# A nanobody against an RNA 2',3'-cyclic phosphodiesterase

The starting design is a 125-residue nanobody with no reliably predicted position on its target, the RNA 2',3'-cyclic phosphodiesterase of Calditerrivibrio nitroreducens. All structures and binding outcomes here come from models, not measurements.

Target: MRSFIALDLKEDNKKSILNYVSGFRGILVGKFIPESQLHSTLFFFEDFKGNLNDLKAFFKEVAFSPFDLEITGFDYFSFKDNPTILFLKYKTQRLYDYYKHLKDFLDRYKISYDKKPFKEHITVCRIKKVDDLDLFRRRILSANETFFPVTITVPSISFYRSKLMSSGPVYEKLFSLGGV

Starting nanobody: QVQLVESGGGSVQAGGSLRLSCAASGKFLRPITMGWFRQAPGKEREGVAALSPNITPNYYADSVKGRFTVSLDNAKNTVYLQMNSLKPEDTALYYCAAQVLVRTSDGIGILENYWGQGTQVTVSA

Predicted complex (target, then binder):
Amino acid sequence: MRSFIALDLKEDNKKSILNYVSGFRGILVGKFIPESQLHSTLFFFEDFKGNLNDLKAFFKEVAFSPFDLEITGFDYFSFKDNPTILFLKYKTQRLYDYYKHLKDFLDRYKISYDKKPFKEHITVCRIKKVDDLDLFRRRILSANETFFPVTITVPSISFYRSKLMSSGPVYEKLFSLGGV
Amino acid sequence: QVQLVESGGGSVQAGGSLRLSCAASGKFLRPITMGWFRQAPGKEREGVAALSPNITPNYYADSVKGRFTVSLDNAKNTVYLQMNSLKPEDTALYYCAAQVLVRTSDGIGILENYWGQGTQVTVSA
């Protein structure tokens, strides 16, 4: 089962994110993440092989309190010098404890996940093509020059199933930390 | 081109109030973010307060929360900073800043940053 564990974002905050992204729509070709799908991934499973009942039981037992992220600007990931992901970077004090608890459970139960180094980010666009790389880099610098930190709320951390449909991926929330 | 014109700076005693204004003029599609930075002598420039039209909450630096209020008059493209309960530590050069969506000759929307010239705020003990 294709799946992931992610930070959920409060609905008002998702609208704020889309407003910040509007200045990039004319300078790249790609799939901008729709409001309903905005999140921050902690763990990705290409094919989840674990016991869902054990994972759900663990999620129910972890005490969860909503916490804040501070979005600090834009950045991007590249592959072979071509931008592939446009994202918002953020800071938080509370996330790392949850991340570590989740990681310790996954490792103890030998559940395989994508081993890329964890980086705090909210993907806003999966880039297909950038026609003018210099313009794109200047847009990043420009957007960050006067970026005022934005506080957003994480109301929950959830396990999602990802299904590929003809219209694109569809996400189904299965359960959340604290037993929801 | 977009221009930002600040006004409302000056000198007050501690506990006093000031209201800064920043009017945006020129050719642009829409403002994305408008707000205020400040720079005290010997310190780095810091963000004070900001808003994005039709989006809440507004941004405030921890040092000004509860004392300063940022607001926007959409009809005039003017952002205001109401500064209450002023302290000597608020003494600084205050800059209006805006991220604005502008149209290039190719019809593409791009973000550009604009800065005002700064207005001095001085708070005496």

Numbering is sequential along each chain. Each step changes the parent, meaning the best design so far. Residues belong to the binder unless marked as the target's.

## The three CDR loops

Problem 1. Does p.Leu101Met/p.Asn113Met, at two CDR3 positions without established contacts, make predicted binding less effective?

Solution. Yes, it is predicted to be less effective, and the parent stays. Neither design settles into place, so contacts offer no explanation.

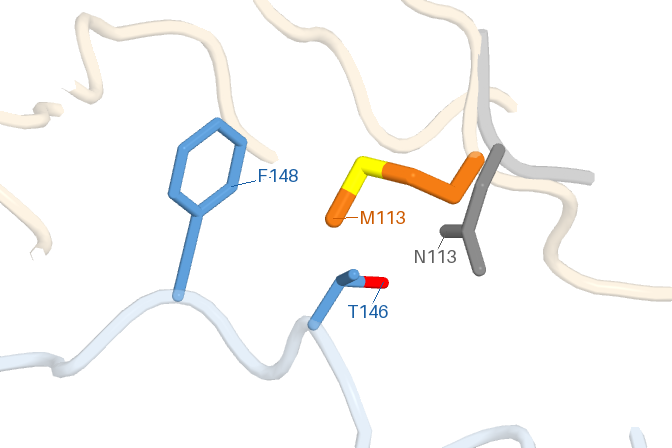
p.Asn113Met near target Thr146 and Phe148, with the old binder overlaid on the new pose, the old side chain gray, the new orange and target residues blue. Throughout, dashed lines are the polar contacts of just the one model drawn; the text follows the consensus of the predictions, so the two can differ.

Problem 2. Is modelled binding enhanced by p.Ile110Val, at another CDR3 position with no known partner?

Solution. No, modelled binding is essentially unaltered. Losing one methyl group leaves the pose uncertain, and the change is dropped.

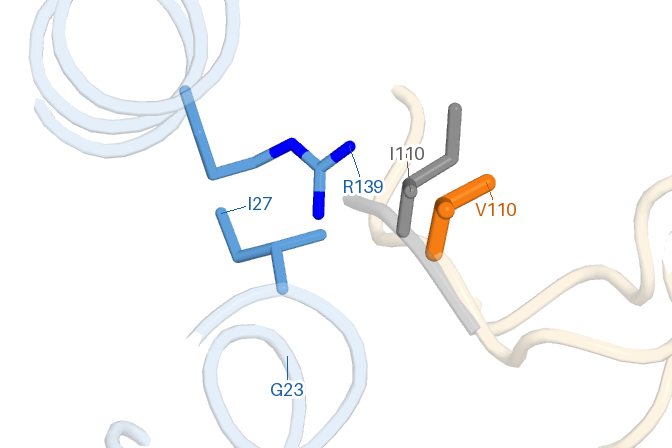
p.Ile110Val with target Gly23, Ile27 and Arg139.

Problem 3. Characterise the predicted effect of p.Tyr59Phe/p.Asn113Arg, in CDR2 and CDR3, where contacts are undefined.

Solution. Unfavourable: predicted binding suffers, and the parent stays. Without a dependable pose, neither the lost hydroxyl nor the added charge can be blamed.

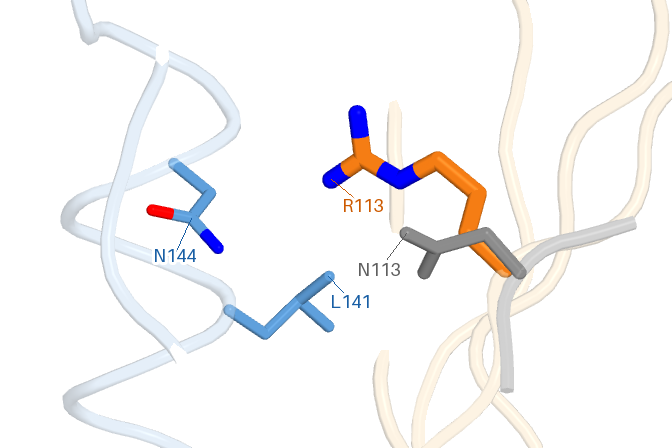
p.Asn113Arg near target Leu141 and Asn144, with the old binder overlaid on the new pose.

Problem 4. Might p.Thr33Val/p.Ile55Tyr/p.Gly109Ser, one change per loop of the still unplaced parent, make a weaker predicted binder?

Solution. Not weaker, just about equivalent in the model. No clear interface emerges, and none is kept.

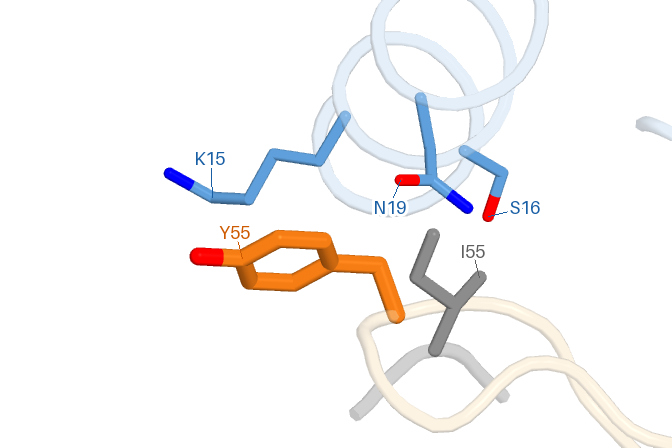
p.Ile55Tyr with target Lys15, Ser16 and Asn19.

Problem 5. Suppose p.Arg30Asn/p.Glu112Asp/p.Asn113Gly is introduced in CDR1 and CDR3, again without known contacts. What happens to predicted binding?

Solution. Predicted binding decreases, and the parent stays. The pose remains unresolved, as does the cause.

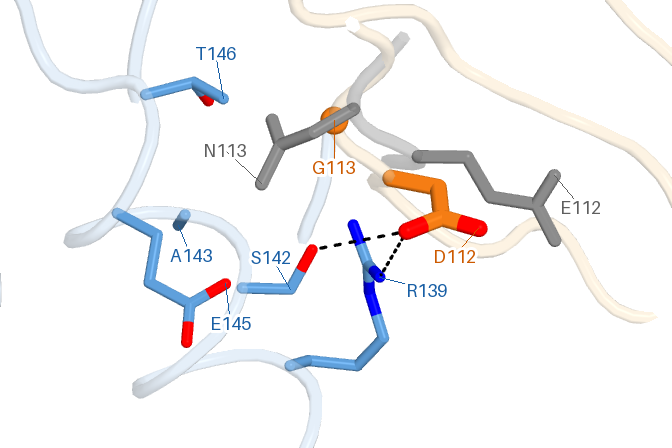
p.Asn113Gly and p.Glu112Asp with target Arg139, Ser142 and Thr146.

Problem 6. Does p.Asn54Gly/p.Gln99Leu/p.Ile110Val, at CDR2 and CDR3 positions with no assigned partners, make predicted binding less effective?

Solution. No, it is predicted to be more effective, and this becomes the parent. A credible pose appears: the Gly54 backbone hydrogen-bonds to target Ser16, Leu99 rests on target Ala143, and Val110 lies against target Arg139. Leucine plausibly suits that nonpolar spot better than glutamine. Val110 alone did little earlier, but the other two changes cannot be separated.

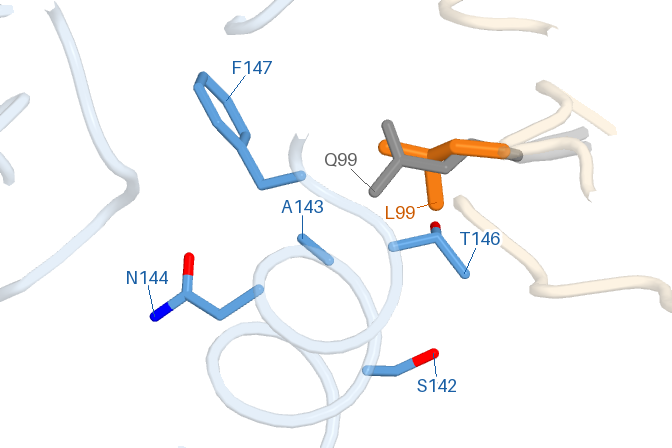
p.Gln99Leu with target Ser142, Ala143 and Thr146.

## Contacts made by CDR2 and CDR3

Problem 7. Ala50 lies against target Phe148, and Ala98 grazes target Thr146. Is modelled binding enhanced by p.Ala50Phe/p.Ala98Ile?

Solution. No, modelled binding is greatly diminished, and both are dropped. The pose becomes unreliable, perhaps because one or both larger side chains lack room.

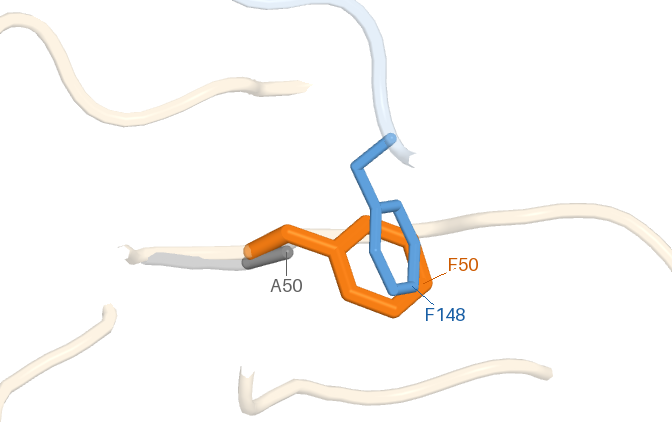
p.Ala50Phe beside target Phe148, with the variant overlaid on the earlier pose.

Problem 8. Val110 contacts target Arg139. Asn113 hydrogen-bonds to target Ser142, Glu145 and Thr146, also nestling against the serine and threonine. Characterise the predicted effect of p.Val110Ile/p.Asn113Ser.

Solution. Favourable: predicted binding improves, and both are kept. Ile110 still meets target Arg139, Ser113 bonds to target Glu145 and rests on target Thr146, and Leu99 now reaches target Tyr20. Closer packing may outweigh the lost hydrogen bonds, though neither change is isolated.

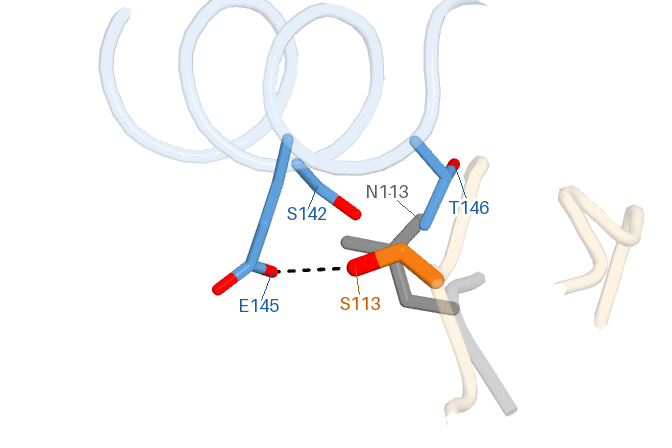
p.Asn113Ser with target Ser142, Glu145 and Thr146.

Problem 9. Leu111 sits against target Gly23 and Phe24. Might p.Leu111Asp make a weaker predicted binder?

Solution. Yes, a far weaker one in the model, with no dependable pose, so leucine stays. Aspartate probably sacrifices hydrophobic packing and brings a charge that is costly to bury against an aromatic ring.

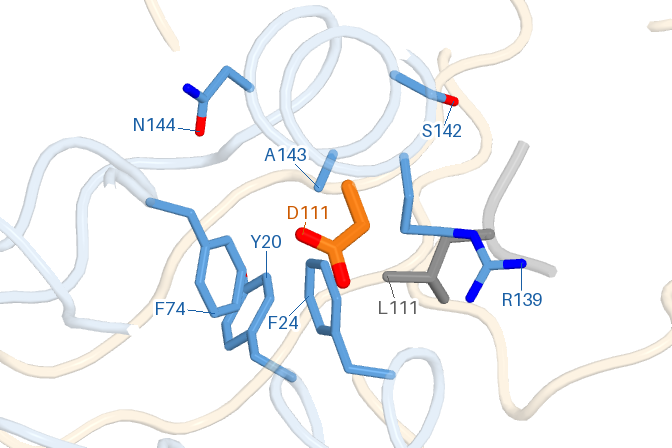
p.Leu111Asp near target Tyr20, Phe24 and Phe74, with the variant overlaid on the earlier pose.

## Contacts made by CDR1 and CDR3

Problem 10. Thr33 presses on target Tyr20 and Phe148, while Gly109 brushes target Gly23. What happens to predicted binding with p.Thr33Ser/p.Gly109Ala?

Solution. Predicted binding increases, giving a new parent. Ser33 only skims target Tyr20, Thr146 and Phe148, and Ala109 skims target Gly23 and Gly26. Ser113 gains hydrogen bonds to target Thr146 and the backbone of target Ser142. Serine may relieve crowding, or alanine may steady CDR3.

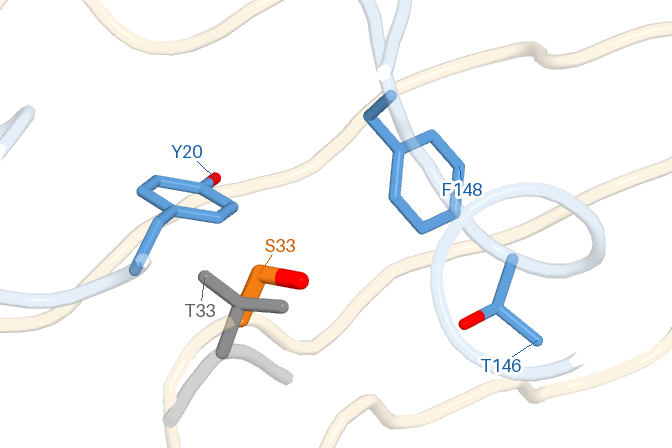
p.Thr33Ser with target Tyr20, Thr146 and Phe148.

Problem 11. Gly35 has slight contact with target Phe148. Does p.Gly35Ser make predicted binding less effective?

Solution. No, it is predicted to be about equally effective, and glycine stays. Ser35 packs against target Phe148, Ser33 bonds to and leans on target Tyr20, and the Ile32 backbone bonds to target Asn19. However, Phe37 loses target Thr146 and Tyr59 loses target Pro149, so gains and losses seem to cancel.

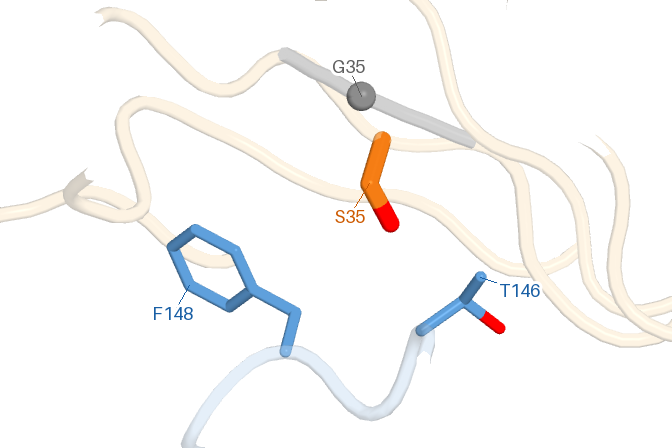
p.Gly35Ser with target Thr146 and Phe148.

Problem 12. Ser113 hydrogen-bonds to target Ser142 and Thr146 and rests on the latter. Is modelled binding enhanced by p.Ser113Gly?

Solution. Yes, modelled binding is enhanced, and the change is kept. Gly113 retains only a backbone hydrogen bond to target Ser142, while Leu111 gains target Phe74. Removing the side chain may let CDR3 settle more closely. Glycine here also featured in the setback of step 5, but with different accompanying changes and an unplaced parent.

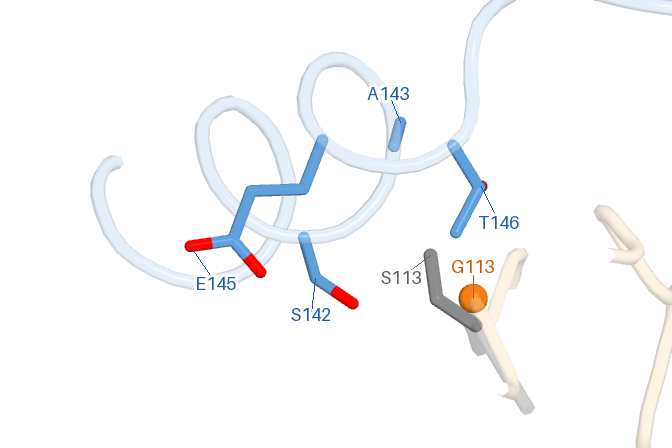
p.Ser113Gly with target Ser142, Glu145 and Thr146.

Problem 13. Ile32 leans on target Tyr20, Ala97 lies against target Thr146 and Phe148, and Ala109 brushes target Ser22 and Gly23. Characterise the predicted effect of p.Ile32Glu/p.Ala97Phe/p.Ala109Ser.

Solution. Very unfavourable: predicted binding suffers badly, the pose is uncertain, and the parent stays. A charge beside the target's tyrosine or a ring in an alanine-sized space could be responsible.

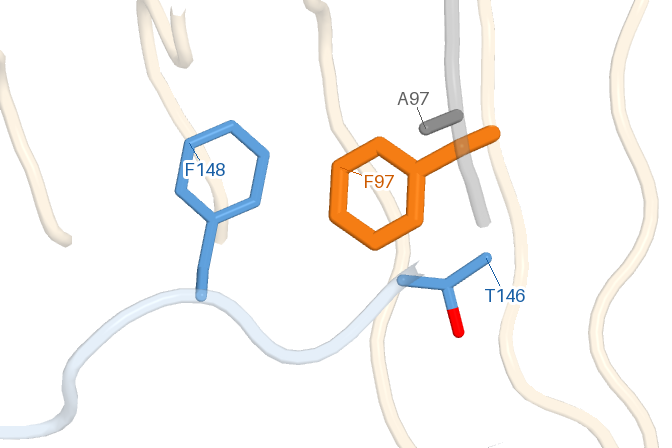
p.Ala97Phe with target Thr146 and Phe148.

Problem 14. Gly35 grazes target Phe148, and the Gly113 backbone bonds to target Ser142. Might p.Gly35Leu/p.Gly113Ala make a weaker predicted binder?

Solution. Yes, much weaker in the model, with no reliable placement, so both glycines stay. Each position has accommodated serine, which makes bulky leucine the likelier, though unproven, cause.

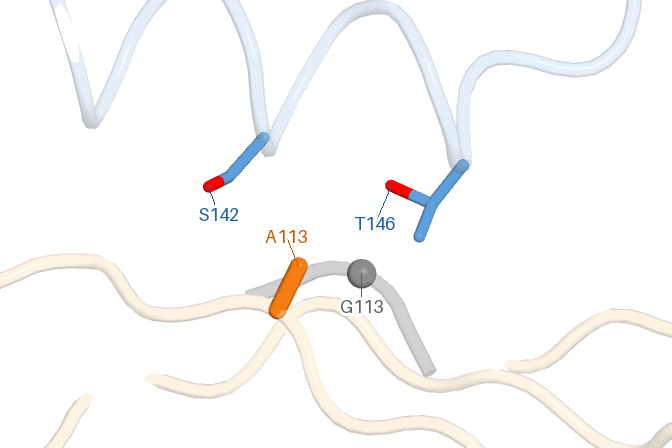
p.Gly113Ala with target Ser142 and Thr146.

Problem 15. Met34 skims target Phe148, Ile108 rests on target Gly26, and Glu112 forms a salt bridge with target Arg139. What happens to predicted binding with p.Met34Ile/p.Ile108Gln/p.Glu112Tyr?

Solution. Predicted binding decreases, and the parent stays. Ile34 and Gln108 keep their predecessors' contacts, but Tyr112 merely grazes target Ser142. The lost charge pair is the most evident suspect among the three changes.

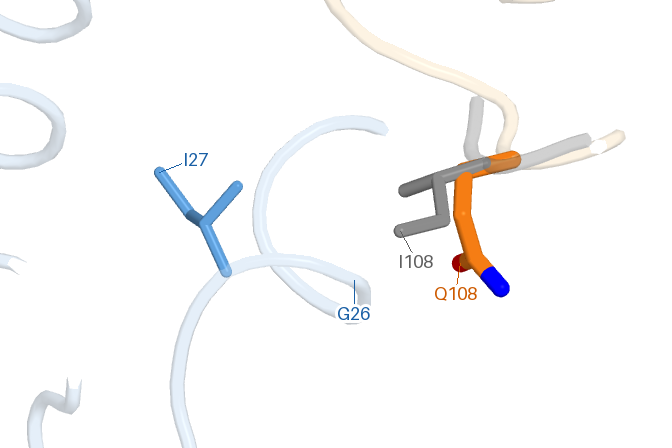
p.Ile108Gln with target Gly26 and Ile27.

## Around the target's Tyr20 and Phe148

Problem 16. Ser52 hydrogen-bonds to target Tyr20. Does p.Ser52Ile make predicted binding less effective?

Solution. Yes, it is predicted to be far less effective, so serine stays. The nanobody adopts a different pose, in which Ile52 has no consistent target partner. Isoleucine's bulk and lack of a hydroxyl probably disrupt this polar contact.

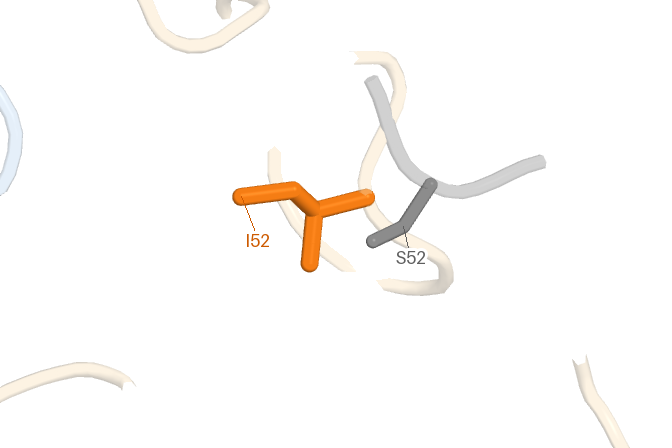
p.Ser52Ile, with the old binder overlaid on the new pose and no target residue near enough to draw.

Problem 17. Ser33 brushes target Tyr20 and Phe148, and Ala50 sits against the same phenylalanine. Is modelled binding enhanced by p.Ser33Leu/p.Ala50Val?

Solution. No, modelled binding is sharply diminished, and both are dropped. No trustworthy pose remains. As in step 7, crowding near target Phe148 is plausible, though either change could be the cause.

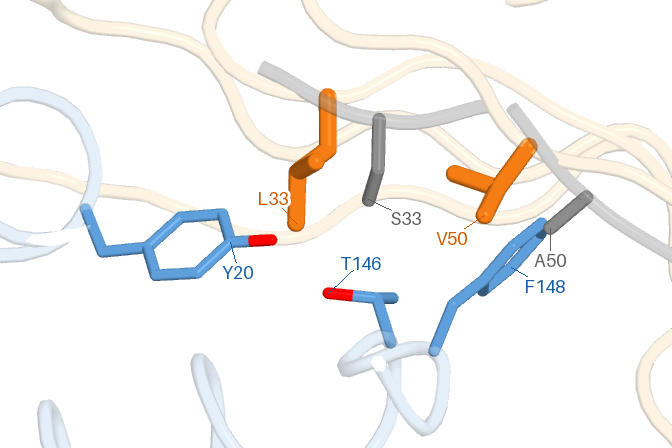
p.Ser33Leu/p.Ala50Val with target Tyr20, Thr146 and Phe148.

## The whole interface

The best design comes from step 12 and carries p.Thr33Ser/p.Asn54Gly/p.Gln99Leu/p.Gly109Ala/p.Asn113Gly. It is predicted to bind far better than the start, with a confidently modelled interface.

Final nanobody: QVQLVESGGGSVQAGGSLRLSCAASGKFLRPISMGWFRQAPGKEREGVAALSPGITPNYYADSVKGRFTVSLDNAKNTVYLQMNSLKPEDTALYYCAALVLVRTSDGIAILEGYWGQGTQVTVSA

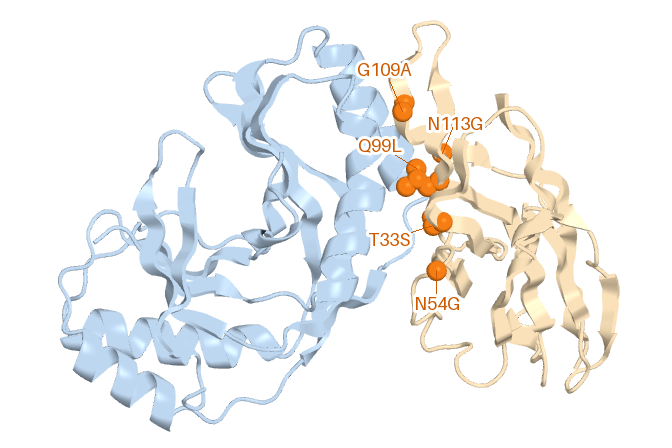
The final complex, with the target pale blue, the binder pale orange and side chains that differ from the start as orange spheres.

The predictions favour hydrophobic side chains on the target's helical surface. Leu111 covers target Gly23, Phe24 and the strand residue Phe74, Leu99 spans target Tyr20 and Ala143, and Ile32 also meets that tyrosine. Around them, Ile55, Ile108 and Ile110 rest on target Ser16, Gly26 and Arg139, respectively.

Near target Thr146, Phe148 and Pro149, the models favour small residues at positions 33, 35, 50 and 97, alongside the aromatic Phe37, Tyr59 and Trp115. The preferred polar contacts pair Ser52 with target Tyr20, Arg30 with target Asn19, Glu112 with target Arg139, and the Gly113 backbone with target Ser142.

The clearest things to avoid are aspartate at 111 and isoleucine at 52, each a large predicted loss on its own. Combined changes also argue against adding bulk near target Phe148 or removing the acid at 112.